The target is an AraC family transcriptional regulator from Bacteroidota, possibly just one domain of it.

Target sequence: MERENVFYIKNMVCNRCILVVTRLLEKAGFTPLDVGLGTVVVQEKPGREQREAFRKLLEAYGFELIDDSRMRLIEQIRTAVIELVHYSEDASKVNLSDYLRERCHRDYSALSKLFSEVNGISIEKYFLAQRIERVKELLAYGDLTVSEIADKLRYSSVAHLSAQFRAQTGMSPTEFRRLKGRGLKPLDEV

Starting minibinder: SAFVAFPREEIAFAERGIRRQRAELARREREVGRLPFRERERLDDVLGAYEFIHELTRQVLARNQ

Predicted structure:
């Protein structure tokens, strides 16, 4: 069912983006009721002119309104993966396919086919890339040992994390830590 | 449109936010030493939002000059 007071926004994939988009909504004259990764609910039912004015505002700040239902679903997959990897408080016990089925209301095989068709990589490869990016962030901050990071992100061992990390980045976690934050990617570029 | 309205006021808003958040980070670090990663990440996100608004609004203003 179409929701008139809902905006679907591409590139809105981090908590910083939530804060920025919240400000942009206020400047556009909207009352935000719920602002989450990729999805915004406002009190008002925007008219065509209001929607187009907001579209231009978002584009100026590097965001994009999504009208197409297939592209909305793709972004829902991306934001769900990012929330699971970056913003979940516990190392999730829910496997990826069950999590996405619940978030997107589609069978995982259908989501996987669509995601690969549009993005050229599997959801599983995207999930791995996001986990590696989170490892980089935790290494750069320096509070956790490599062993603690592996446990937090549900790697079976330090050796498993290190092998995947080297395969994806070309260096060990210890080597990466010496970069002091160089080599991090914005989440919309992963 | 809301986009072109008062970009200099948005820059000032962002500058005040940056100053406030840098002071808050400094205050928290004085109180507790090295912040837990989650708390530092939250504070950095707020600061980064103001920095993002600041930089992009300045770019928008420059393009419209």
């Amino acid at each position: 069912m179409e929701r008139e007071n809902v905006f679907y926004i591409k590139n809105m994939v981090c908590n910083r983006c939530i804060l920025v988009v919240t400000r942009l909504l206020e400047k556009a004259g909207f009352t935000p009721l719920d602002v989450g990764l990729g999805t915004v609910v406002v009190q008002e039912k925007p008219g065509r002119e209001q929607r187009e004015a907001f579209r231009k505002l978002l584009e100026a700040y590097g965001f994009e309104l999504i009208d197409d239902s297939r592209m909305r679903l793709i972004e829902q997959i991306r934001t769900a993966v990012i929330e699971l990897v970056h913003y979940s408080e516990d190392a999730s016990k829910v496997n990826l396919s069950d999590y996405l089925r619940e978030r997107c209301h589609r069978d995982y095989s259908a989501l996987s086919k669509l995601f690969s068709e549009v993005n050229g990589i599997s959801i599983e490869k995207y999930f791995l890339a996001q986990r590696i990016e989170r490892v980089k962030e935790l290494l750069a901050y320096g509070d956790l040992t490599v062993s603690e990071i592996a446990d937090k992100l549900r790697y079976s061992s330090v050796a498993h994390l290190s092998a995947q990390f080297r395969a994806q980045t070309g260096m060990s976690p210890t080597e990466f830590r010496r970069l002091k934050g160089r080599g991090l990617k914005p989440l919309d570029e992963v | 449109s809301a986009f072109v309205a008062f970009p200099r006021e948005e820059i000032a808003f962002a500058e005040r936010g940056i100053r406030r958040q840098r002071a808050e980070l400094a205050r928290r670090e004085r109180e507790v030493g090295r912040l837990p990663f989650r708390e530092r990440e939250r504070l950095d996100d707020v600061l980064g939002a103001y920095e993002f608004i600041h930089e992009l609004t300045r770019q928008v203003l420059a393009r419209n000059q």

Every structure and change in binding described here is predicted, not measured.

Problem: Binder Pro36, in the loop, grazes target Tyr141 and Asp143, while Ala49, in the second helix, rests on target Leu19. After editing proline 36 to glutamate and alanine 49 to leucine, does the binder attach better?

Solution: No, it is predicted to attach far less well. No reliable pose emerges. Leucine may crowd the target helix, or losing proline may loosen the loop.

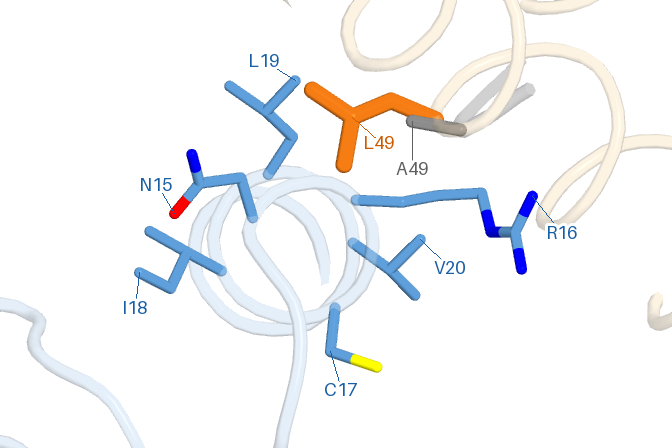
Alanine 49 to leucine, overlaid on the earlier pose near target Arg16, Leu19 and Val20, with the old side chain gray, the new orange and the target blue. The close-ups each come from a single predicted structure, whose polar contacts are dashed; the discussion ignores those that don't recur across predictions.

Problem: Binder Phe3, in the first helix, lies against target Leu57 and Tyr61. Glu41, in the second, pairs with target Arg134 but sits near the like-charged Glu137. How do phenylalanine 3 to tyrosine and glutamate 41 to tryptophan rate?

Solution: Very harmful, by prediction. The model cannot place the binder with confidence. Tryptophan cannot form the salt bridge, and tyrosine's hydroxyl may suit a greasy contact poorly.

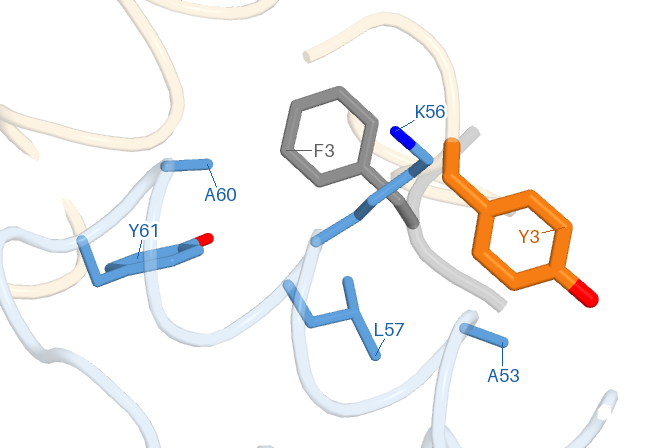
Phenylalanine 3 to tyrosine, near target Leu57, Ala60 and Tyr61.

Problem: Binder Glu41 pairs with target Arg134, and Leu56, in the second helix, touches target Tyr61. What do glutamate 41 to tryptophan and leucine 56 to valine do to the complex?

Solution: They are predicted to weaken it greatly. Val56 still meets Tyr61, and Trp41 lies on target Glu137 and Tyr141, but the salt bridge goes, as does binder Leu35's backbone hydrogen bond to Tyr141. Tryptophan, common to two poor designs, is the likelier cause, though never tested alone.

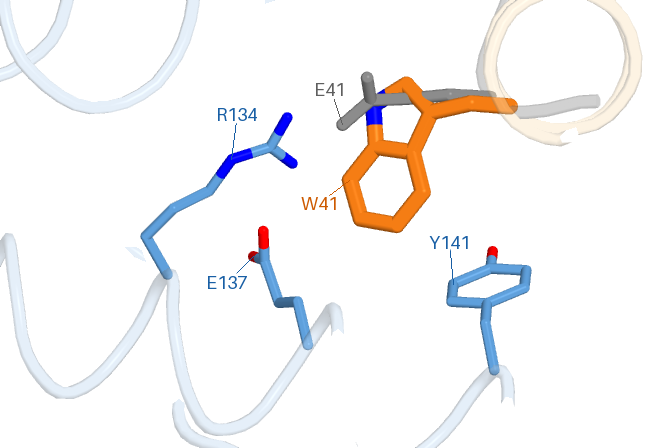
Glutamate 41 to tryptophan, near target Arg134, Glu137 and Tyr141.

Problem: In the binder's first helix, Phe3 covers target Leu57 and Tyr61, and Phe13 leans on target Arg23. How does a design with phenylalanine 3 to alanine and phenylalanine 13 to alanine fare against the incumbent?

Solution: It fares worse in the prediction. Ala3 loses touch and Ala13 only brushes Arg23. Binder Phe6 reaches Tyr61, but apparently cannot replace the surface the two rings buried.

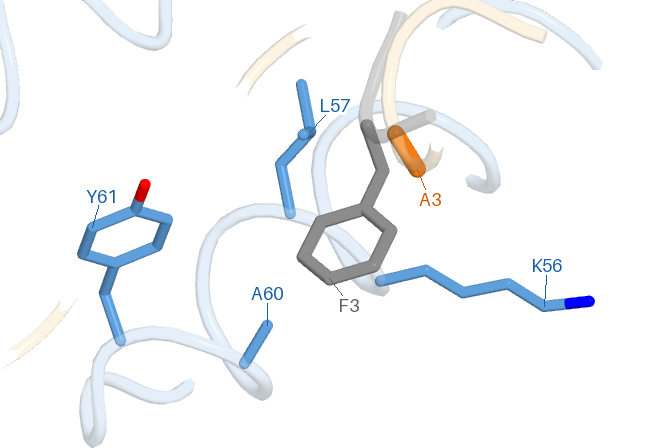
Phenylalanine 3 to alanine, near target Leu57 and Tyr61.

Problem: Arg34, in the binder's loop, pairs with target Asp143 and hydrogen-bonds to target Tyr141's backbone. Val46, in the second helix, touches target Leu19. Is attachment better after arginine 34 to glutamine and valine 46 to threonine?

Solution: No, it is expected to be weaker. Gln34 merely grazes Asp143, and the more polar Thr46 leaves Leu19. Either loss could matter, and a new salt bridge from binder Glu9 to target Lys27 does not compensate.

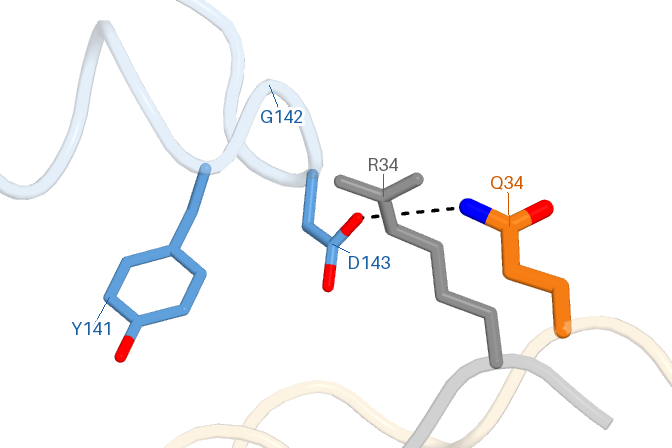
Arginine 34 to glutamine, near target Tyr141 and Asp143.

Problem: Binder Arg34 holds target Tyr141 and Asp143, while Phe52, in the second helix, nestles against target Val20, Tyr61 and Phe63. How do arginine 34 to tyrosine and phenylalanine 52 to glutamine rate?

Solution: Harmful, the prediction suggests. Tyr34 finds no lasting partner. Gln52 keeps Val20 and hydrogen-bonds to target Arg16, but leaves both aromatic rings, probably a poor trade on a hydrophobic patch.

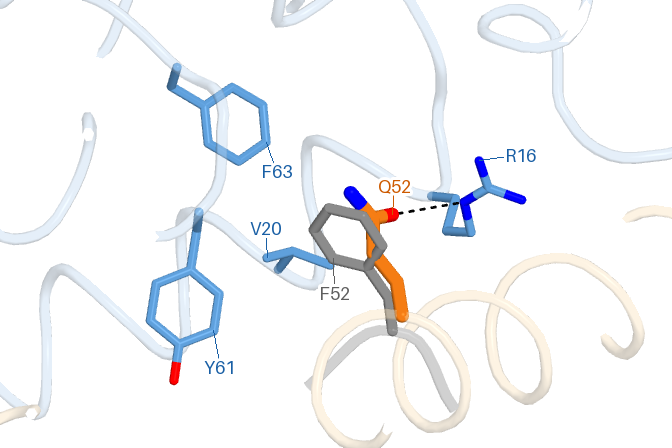
Phenylalanine 52 to glutamine, near target Arg16, Val20, Tyr61 and Phe63.

Problem: Binder Phe13 rests on target Arg23, and Ala49 on target Leu19. What do phenylalanine 13 to leucine and alanine 49 to glutamate do to the complex?

Solution: They weaken it sharply in the model, leaving no dependable pose. This also happened with leucine at 49, so that position may have little room, although Leu13 could contribute.

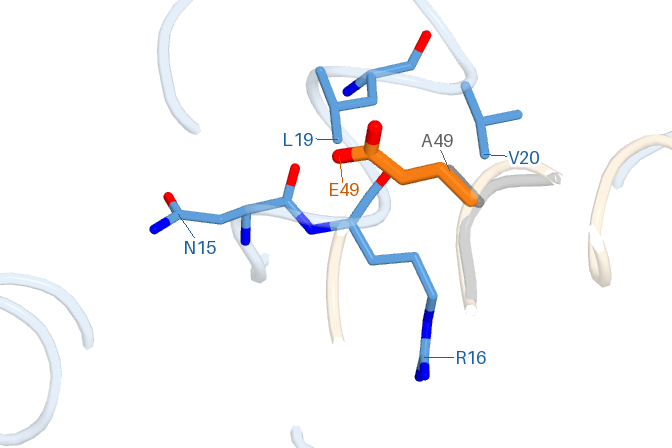
Alanine 49 to glutamate, overlaid on the earlier pose near target Arg16, Leu19 and Val20.

Problem: In the binder's second helix, Ile53 sits against target Val20 and Arg23, while Glu55 has no steady partner. How does a design with isoleucine 53 to histidine and glutamate 55 to aspartate fare?

Solution: It is predicted to fare far better and becomes the incumbent. His53 keeps the same neighbors, and Asp55 remains unengaged. The pose shifts, bringing binder Phe6 onto target Lys27, Leu57 and Tyr61, while the loop loses its hydrogen bonds to target Tyr141. A flat ring at 53 may seat the helices better, but neither edit is tested alone.

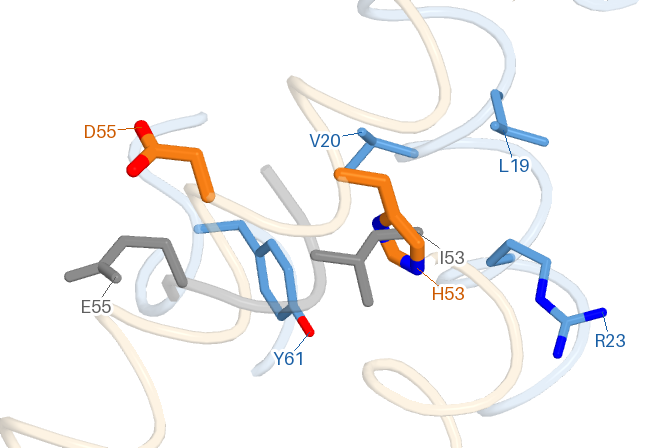
Isoleucine 53 to histidine and glutamate 55 to aspartate, with target Val20, Arg23 and Tyr61.

Problem: In the new incumbent's second helix, Asp45 brushes target Arg16, and Arg63 hydrogen-bonds to target Ala60's backbone. Does it attach better after aspartate 45 to leucine and arginine 63 to isoleucine?

Solution: No, predicted attachment is far poorer. Leu45 meets target Asn15, Ile63 loses contact, and binder Asp44 gives up its hydrogen bond to target Tyr141. Leucine may be ill suited to the polar surroundings of Asn15 and Arg16.

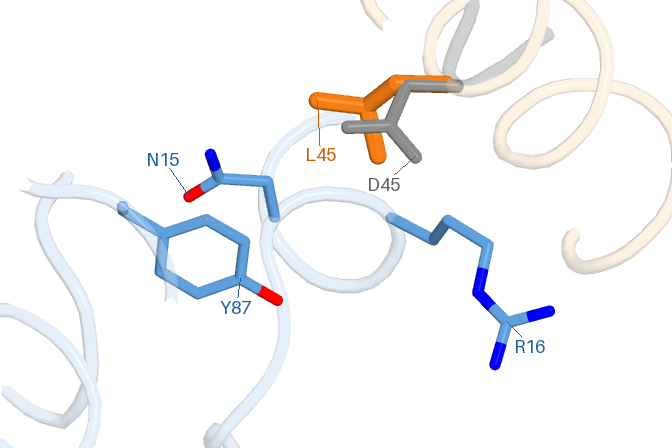
Aspartate 45 to leucine, near target Asn15 and Arg16.

Problem: Pro7 and Leu25, in the binder's first helix, make no regular contact with the target. How do proline 7 to leucine and leucine 25 to lysine rate?

Solution: Beneficial, by prediction, and this design becomes the incumbent, retaining His53 and Asp55. Leu7 reaches target Tyr61 as binder Phe6 withdraws from it and from target Leu57. Lys25 stays clear of the target. The new packing plausibly helps, and removing proline may steady the helix, though lysine's share is unknown.

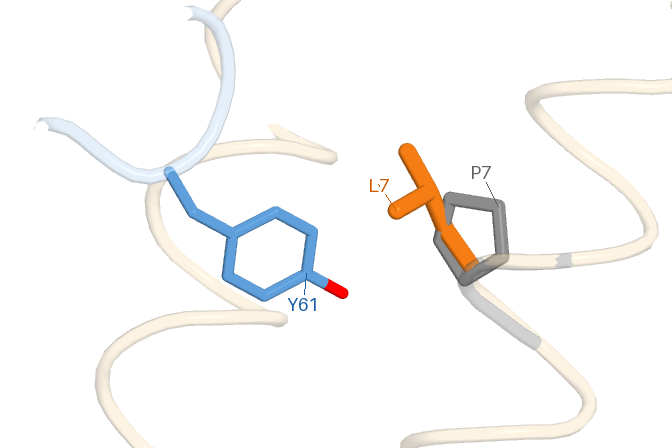
Proline 7 to leucine, beside target Tyr61.

Problem: Binder Leu56 touches target Tyr61, and Arg63 bonds to target Ala60's backbone. What do leucine 56 to arginine and arginine 63 to isoleucine do to the complex?

Solution: Nothing notable is predicted, so the incumbent stays. Arg56 lies along Tyr61 and hydrogen-bonds to its backbone, perhaps offsetting the bond Ile63 cannot make. Tolerance of Ile63 here points toward Leu45 as the earlier trouble.

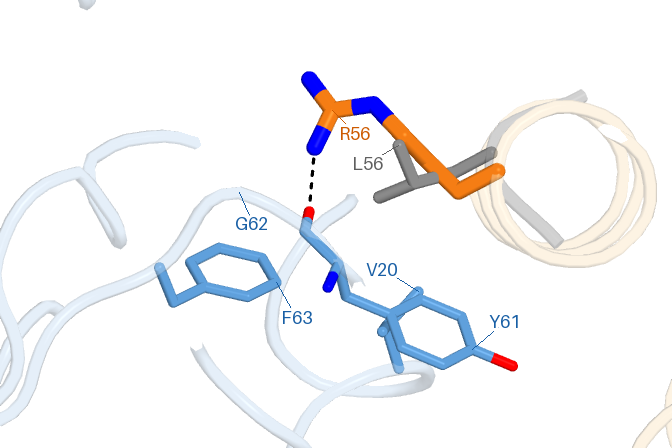
Leucine 56 to arginine, near target Val20, Tyr61 and Phe63.

Problem: Binder Arg34 pairs with target Asp143. Glu41 pairs with target Arg134, lies near Glu137 and touches Tyr141. How does a design with arginine 34 to glutamine and glutamate 41 to valine fare?

Solution: About equally, in the model. Both salt bridges vanish, but Val41 stays on Tyr141 and avoids repulsion from Glu137. The bridges seem dispensable in this pose, so tryptophan's earlier difficulty may have been bulk.

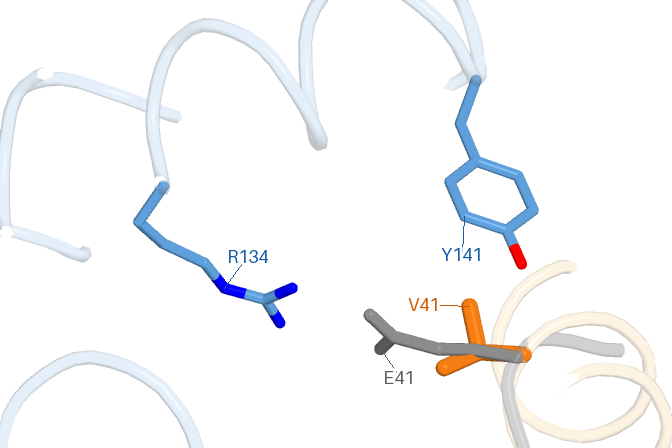
Glutamate 41 to valine, near target Arg134 and Tyr141.

Problem: In the binder's second helix, Glu51 has no steady partner, and His53 contacts target Val20 and Arg23. Is attachment better after glutamate 51 to glutamine and histidine 53 to tyrosine?

Solution: No, it is predicted to be about as before. Gln51 stays unengaged. Tyr53 keeps both neighbors and adds target Tyr61, while binder Glu10 stops packing against Arg23. Either ring appears to fit.

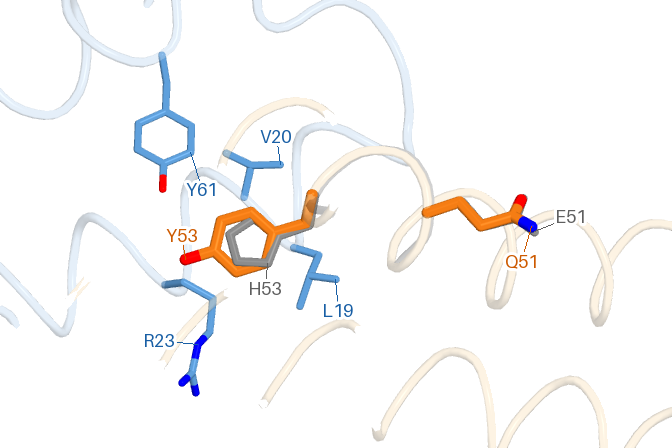
Histidine 53 to tyrosine and glutamate 51 to glutamine, with target Val20, Arg23 and Tyr61.

Problem: At opposite ends of the binder's second helix, Phe37 covers target Leu138, Tyr141 and Asp143, and Val60 touches target Ala60 and Tyr61. How do phenylalanine 37 to leucine and valine 60 to threonine rate?

Solution: Neutral, by prediction. Leu37 trades Leu138 for target Leu144. Thr60, shaped much like valine, keeps its neighbors and hydrogen-bonds to Ala60's backbone. Both probably preserve enough packing.

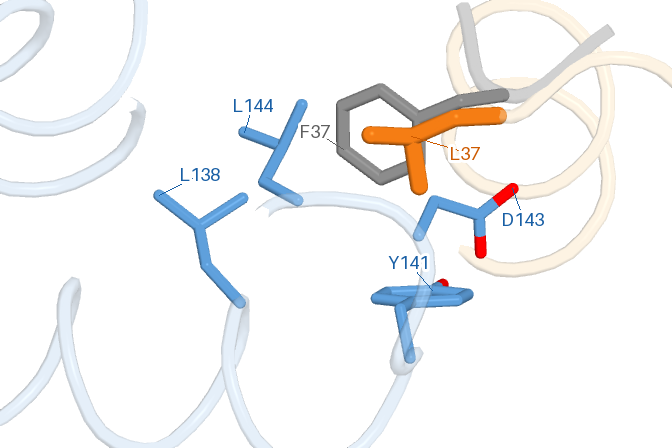
Phenylalanine 37 to leucine, near target Leu138, Tyr141, Asp143 and Leu144.

Problem: Binder Ala49 sits against target Arg16 and Leu19, and Val60 against target Ala60 and Tyr61. What do alanine 49 to lysine and valine 60 to tyrosine do to the complex?

Solution: They are expected to weaken it. Lys49 extends to target Asn15 but brings positive charge beside Arg16, and Tyr60 loses Tyr61. Both may be oversized for their places.

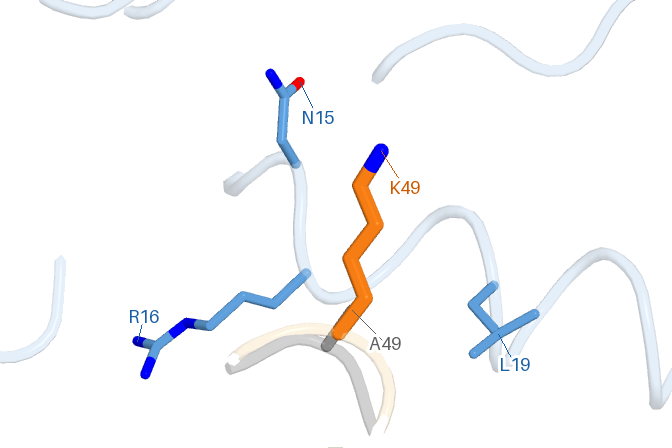
Alanine 49 to lysine, near target Asn15, Arg16 and Leu19.

The best design, predicted to bind far better than the start, carries proline 7 to leucine, leucine 25 to lysine, isoleucine 53 to histidine and glutamate 55 to aspartate.

Final sequence: SAFVAFLREEIAFAERGIRRQRAEKARREREVGRLPFRERERLDDVLGAYEFHHDLTRQVLARNQ

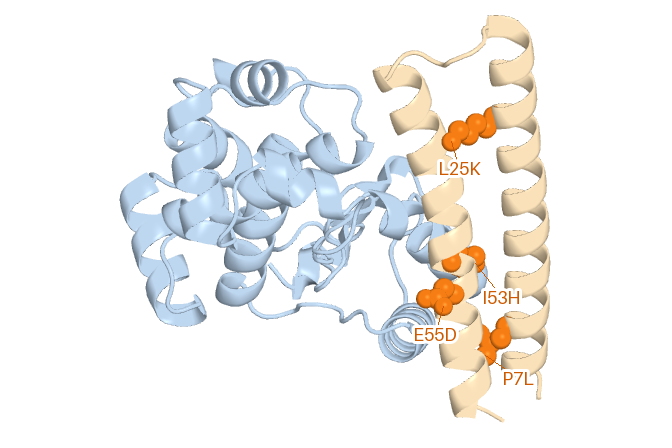
The whole final complex, with the target pale blue, the binder pale orange and the changed side chains as orange spheres.

The predictions favor a binder that covers the target's Leu19, Val20, Arg23, Leu57 and Tyr61 with mostly hydrophobic side chains. On the binder, that means aromatics at 3, 13 and 52, leucine at 7, histidine or tyrosine at 53, a small residue at 49 and a compact one at 60. Position 56 accepts leucine or arginine against target Tyr61.

Around target Tyr141, they allow phenylalanine or leucine at binder position 37 and glutamate or valine at 41, and the salt bridges from 34 and 41 appear optional in the final pose. They disfavor enlarging Ala49, tryptophan at 41, leucine in place of Asp45 and stripping away the interface aromatics at 3, 13 and 52. Because edits came in pairs, each preference remains an inference.